Shaping a minibinder against an archaeal glutaredoxin

Our target is a glutaredoxin from Euryarchaeota, or possibly one domain of it. The site is a short stretch of helix and the loop that follows. The outcomes I describe rest on predictions rather than measured affinities, and the structures are computed too.

Here is the target: MDLRIFTTESCSKCERLKQYFLEKEIDFSEVDMTSPESRTELAMNEVFTLSAPVLNFGDEYYTISDLFLDSKLNKELLSGLEEEIDESG

And here is our starting binder, 76 residues long: NNVYREILLEALRLISTEIGKIPSLSPEAKARYIKALFRLAVQFVKEQREAGKVENLKKDVLSFVRDLIEAVKKAA

Predicted structure:
């Protein structure tokens, strides 16, 4: 099960999310969020925001409102996700 | 304001027509794609209005929608 970050150009929140995983040495791939293919995938999974980032692991998608609290990363959410990633191996 | 509603109705007509033509999609899949793409069109209009990008809104909405439709056709 792969960890994916949907990103756009000039996206400071995207950089902060990527840096979090890089510092934790957790692998992820970046997906261009602006492509029609990405927009369609997200919409078919009930994600209708056009704003990056969106984080995907398995069947779950997390948007800005999930990932950031008061302009800071939601570390409680992310630490819980790290446990799931470790368990998936 | 009726102008935004009319743009979205035209987008819905385009989405419904083009998705409906895809022979490999079941009626259920067609309904899901039409709903999803229309929801994206609504969000696109909202964001363009908030950004003040309304001078060419109809053209921009239809271009956005056509790109999405093409992606569905390639995936189907």
């Amino acid at each position: 099960m792969d960890l994916r970050i949907f990103t756009t150009e000039s996206c400071s929140k995207c950089e902060r999310l990527k840096q979090y995983f890089l510092e934790k040495e957790i692998d992820f791939s970046e997906v261009d969020m602006t492509s029609p293919e990405s927009r369609t995938e997200l919409a078919m999974n009930e994600v209708f925001t056009l704003s990056a980032p969106v984080l995907n692991f398995g069947d779950e998608y997390y948007t800005i409102s999930d990932l950031f609290l008061d302009s800071k990363l939601n570390k409680e959410l992310l630490s819980g996700l790290e446990e799931e990633i470790d368990e998936s191996g | 304001n009726n102008v935004y509603r009319e743009i979205l109705l035209e987008a819905l007509r385009l989405i419904s027509t083009e998705i409906g033509k895809i022979p490999s999609l079941s009626p259920e899949a067609k309904a899901r794609y039409i709903k999803a793409l229309f929801r994206l069109a609504v969000q696109f209009v909202k964001e363009q209005r908030e950004a003040g990008k309304v001078e060419n809104l109809k053209k921009d909405v239809l271009s956005f929608v056509r790109d999405l439709i093409e992606a569905v056709k390639k995936a189907a």

The target's helix offers P36, E37, R39, T40, A43 and M44, and its loop offers E46, F48, L50 and S51. The binder meets them with its second and third helices. Each candidate is built on the best design so far.

We begin with F44Y and K74R, and this variant is predicted to bind more strongly than the starting design. In the second helix, tyrosine rests against the target's L50 as phenylalanine did. In the third, K74 had no lasting contact, whereas R74 forms a salt bridge with the target's E37. Arginine's reach and broad charged tip offer a plausible explanation, though the changes are not tested separately. We keep both.

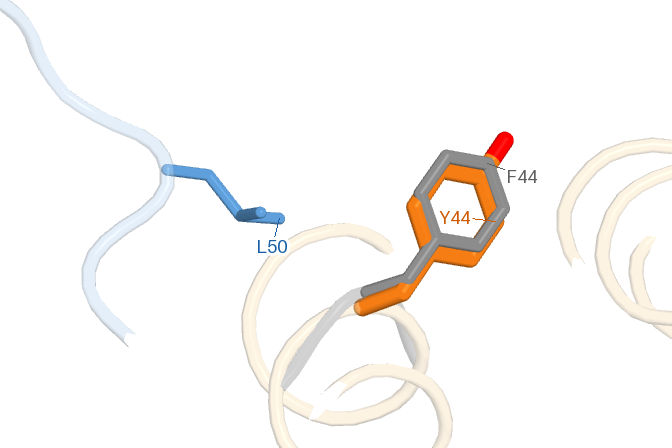
F44Y beside the target's L50, with the old side chain in gray, the new one in orange and the target in blue. Here and below, any dashes link polar atoms that lie close in one sampled model; only those that persist from model to model count as bonds in the text.

Next come L14K and V54T. Against the best design so far, the predicted hold on the target is firmer. Position 14 lies in the first helix and 54 in a loop, and neither engages the target before or after. Both become more polar, but the contacts do not explain the gain. Both carry forward.

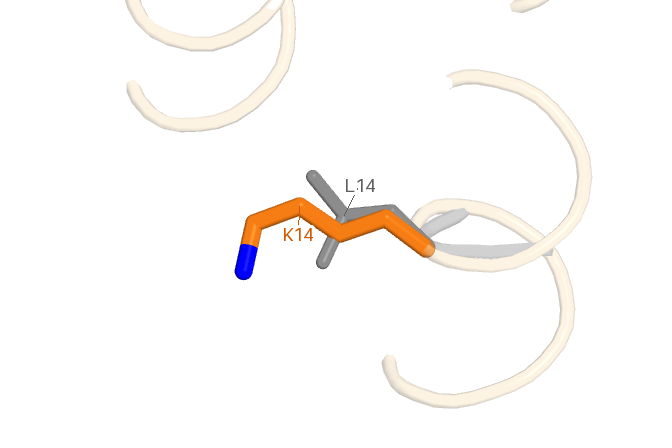
L14K, with no target residue near enough to draw.

Now R39Q with V72I, a pair that seems to hurt predicted binding badly. In the second helix, glutamine still lies against the target's F48, but lacks the positive charge that suits an aromatic face. In the third, isoleucine presses on the target's T40, which valine only grazed. Lost charge or added crowding could be responsible, so more contact need not mean a better design. We drop the pair.

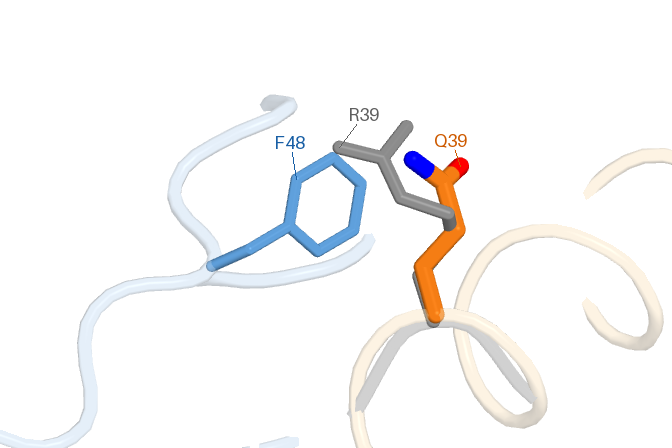
R39Q next to the target's F48.

The following candidate carries N1S and I15L, which confer improved binding in the prediction. Neither the chain's tip nor position 15 in the first helix holds on to the target, before or after. Yet the binder's L37 now meets the target's T40, and its L40 reaches the target's L50. Perhaps leucine at 15 adjusts how the helices sit together. This becomes the best design so far.

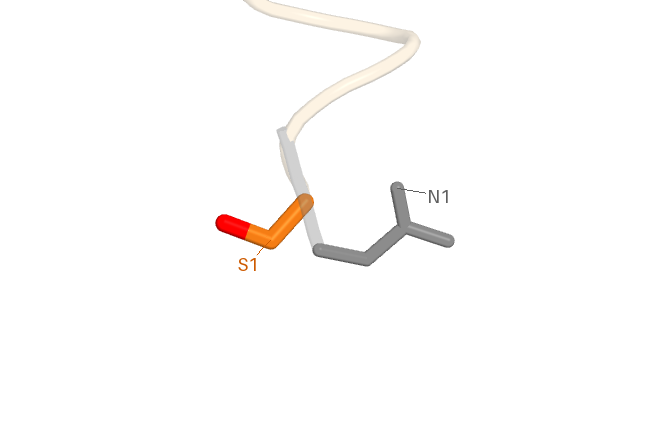
N1S, with no target residue in drawing range.

The V3I and K58R mutant should bind about as avidly as the best design so far. These conservative changes, in the first and third helices, stay clear of the target, and we leave them behind.

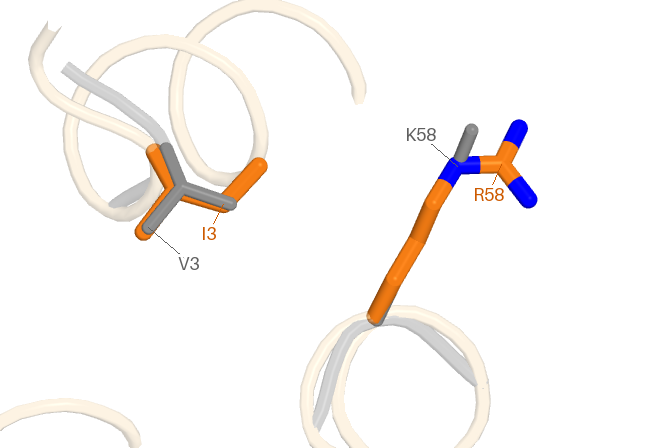
V3I and K58R, with no target residue close enough to show.

If the binder takes on Q43L and Y44Q, both in the second helix, its predicted engagement is severely impaired. Leucine at 43 keeps glutamine's contact with the target's L50 and adds F48, but glutamine at 44 only brushes L50, where tyrosine packed. The binder's L40 also loses the target's F48 and L50, and its L68 loses the target's R39. My inference is that the aromatic ring supports packing across the site, though Q43L may share the blame. Neither stays.

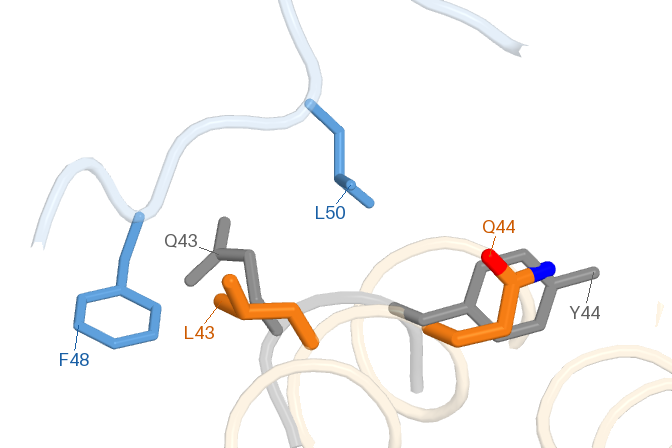
Q43L and Y44Q with the target's F48 and L50.

With K14L and K73R, the variant is expected to bind about as strongly as the best design so far. Neither position, in the first and third helices respectively, engages the target with either residue. Leucine's return suggests that lysine at 14 is not essential, although K73R could mask a cost. The design stays as it was.

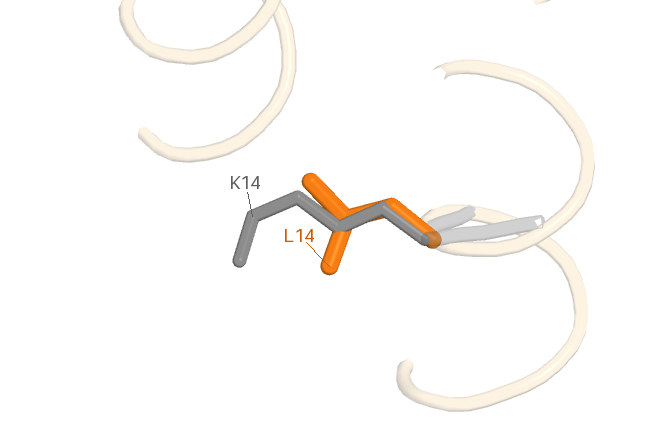
K14L, with no target residue near enough to appear.

For R5E with K53R, the modelled hold is neither firmer nor looser. One reverses a charge in the first helix and the other preserves a charge in a loop, both out of contact with the target. We adopt neither.

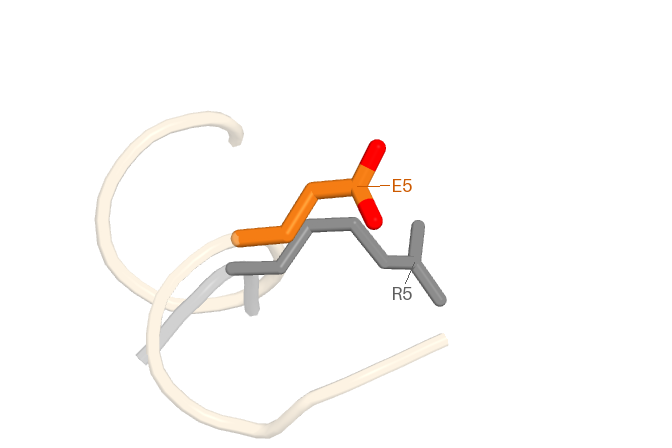
R5E, too far from the target for any of its residues to be drawn.

Pairing R5E with P23K seems to do little to predicted binding. Lysine frees a loop backbone that proline constrained, but neither position makes a steady link to the target, before or after. We pass on these.

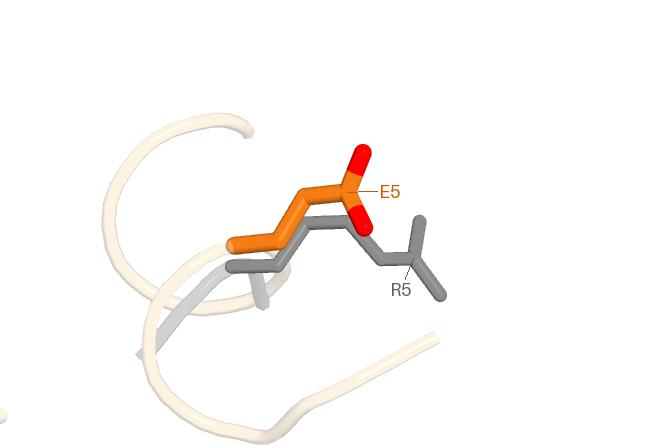
R5E in this pairing, again with no target residue in range.

P23K with S24A confers no appreciable change in computed binding. These loop neighbours remain off the interface, and the loop appears to tolerate losing both the proline ring and the serine hydroxyl. Neither carries forward.

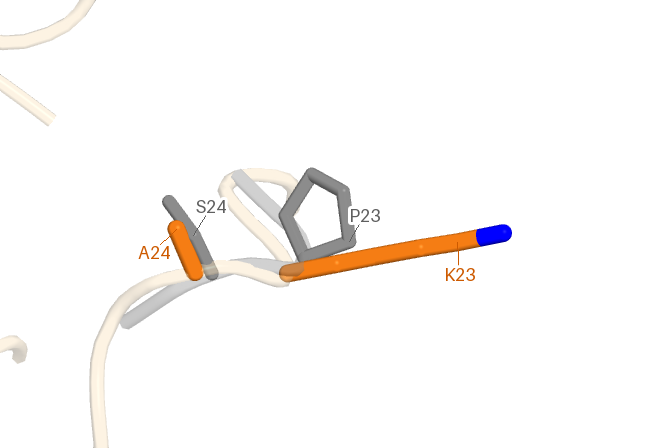
P23K and S24A, with no target residue close enough to draw.

The R32Q and R39E mutant should bind less avidly than the best design so far. Both changes remove arginines from the second helix. R32 lay against the target's M44, which the shorter glutamine scarcely reaches. The binder's R39, besides touching the target's F48, by now forms a salt bridge with the target's E46. Glutamate keeps the F48 contact but loses the bridge, and may repel E46. Both replacements at 39 remove the positive charge and fare poorly, although each has a companion change. The arginines stay.

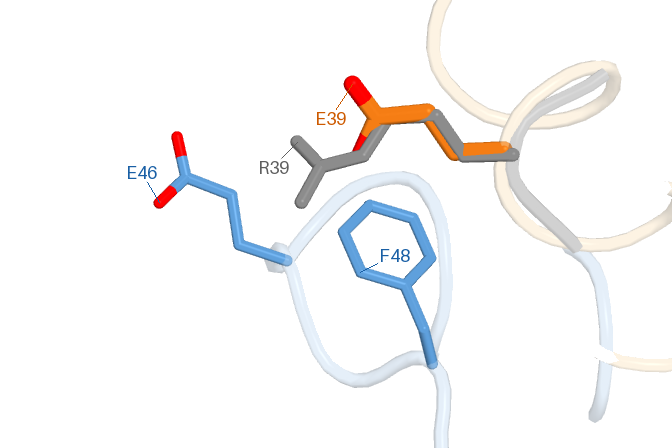
R39E with the target's E46 and F48.

If we introduce L37N and R74N, modelled engagement is greatly impaired. In the second helix, L37 packed against the target's T40, and in the third, R74 paired with the target's E37. The asparagines barely reach those partners. A short, neutral amide probably replaces neither a hydrophobic surface nor a long positive side chain, but we cannot apportion the loss. We discard both.

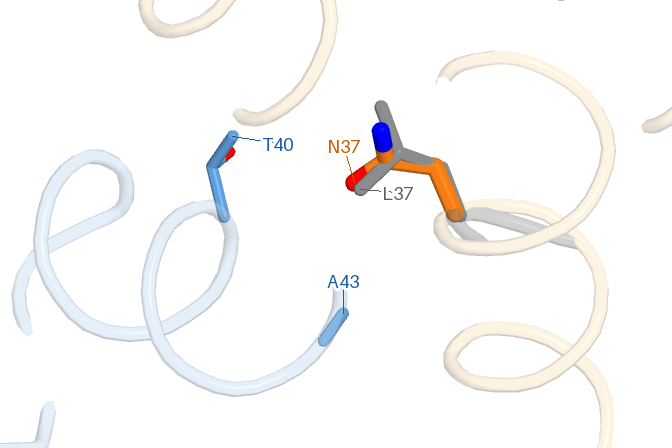
L37N near the target's T40 and A43.

With Q43E and D67T, the variant is predicted to bind less strongly than the best design so far. Position 43 still touches the target's L50, and position 67, in the third helix, still touches its P36, so the contacts leave the loss unexplained. A charge beside a hydrophobic patch may be costly, as may a branched threonine within a helix. We retain Q43 and D67.

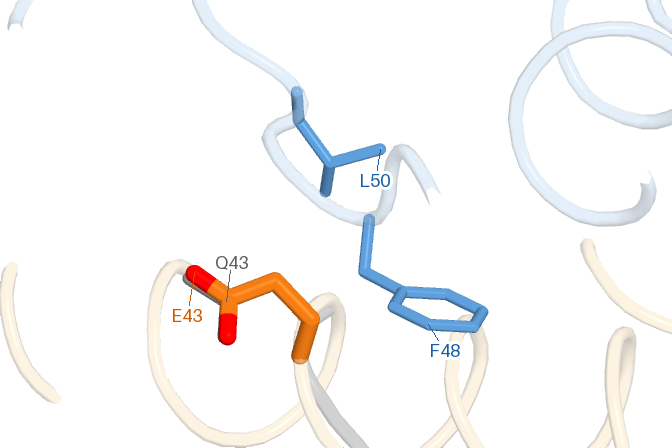
Q43E beside the target's F48 and L50.

For A36L with L37W, the predicted hold is far looser. In the middle of the second helix, A36 sat against the target's A43 and M44, and L37 against its T40. With the larger side chains, the binder cannot be placed on the target with confidence, so we have no new contacts to trust. The likely reading is that this close approach lacks room for so much bulk, at one position or both. We set them aside.

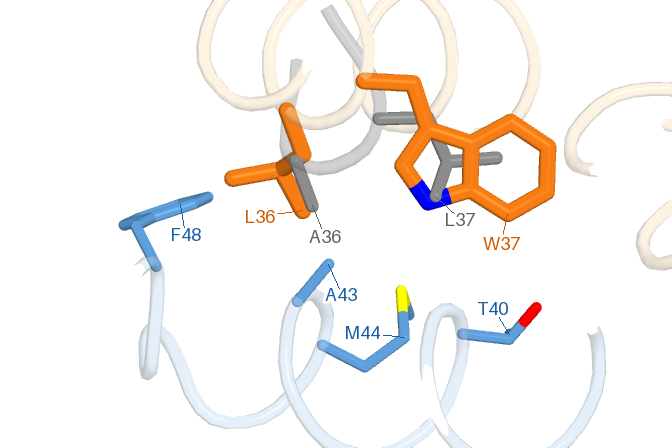
A36L and L37W with the target's T40, A43, M44 and F48.

P23K together with N56H seems to leave predicted binding about where it was. These loop positions make no lasting contact with the target in either form, and P23K has now been neutral in each of its pairings. We take up neither.

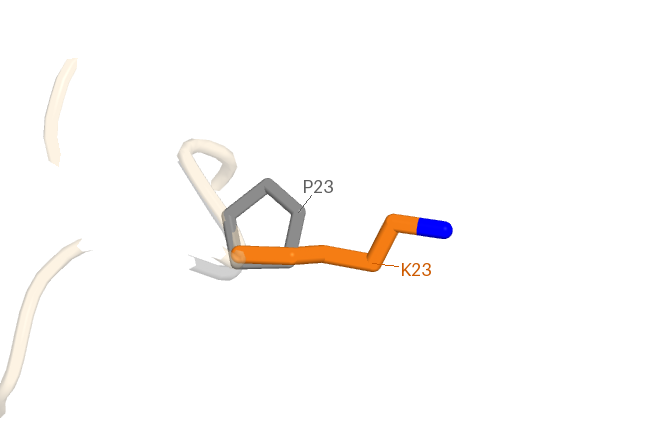
P23K, with no target residue near enough to show.

L15I with A29E confers diminished binding in the prediction. Neither position, in the first and second helices respectively, engages the target before or after. However, the binder's L37 lets go of the target's T40, and its L40 lets go of the target's L50. These are the very contacts that appeared when leucine arrived at 15, which suggests it supports them indirectly, though we never change it alone. We keep L15 and A29.

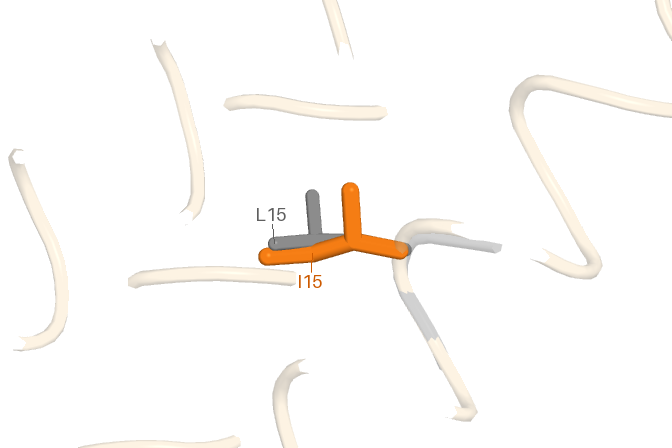
L15I, with no target residue within drawing distance.

The best design overall therefore carries N1S, L14K, I15L, F44Y, V54T and K74R. It is predicted to bind far better than the start, with a confidently modelled interface.

Its sequence is: SNVYREILLEALRKLSTEIGKIPSLSPEAKARYIKALFRLAVQYVKEQREAGKTENLKKDVLSFVRDLIEAVKRAA

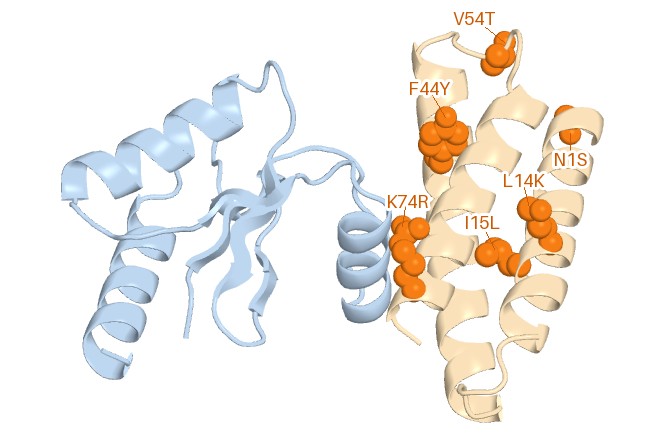
The final complex, with the target in pale blue, the binder in pale orange and the side chains that differ from the start as orange spheres.

So what does this target want? The predictions favor a snug, largely hydrophobic centre on the binder's second helix: a small A36 against the target's A43 and M44, L37 against its T40, and L40 spanning its R39, A43, F48 and L50. The binder's R32 and Y33 cover the target's M44, while an aromatic ring at 44, with neutral Q43 and nearby E47, covers its L50. From the third helix, D67, L68 and A71 gather around the target's P36.

At the edges, they favor long positive side chains: the binder's R39 for the target's E46 and F48, and its R74 for the target's E37. Behind the interface, leucine appears preferable at 15. With the caution that every change came in a pair, the predictions argue against adding bulk at binder positions 36 and 37, putting polar amides at 37 or 44, and removing the positive charge at 39 or 74.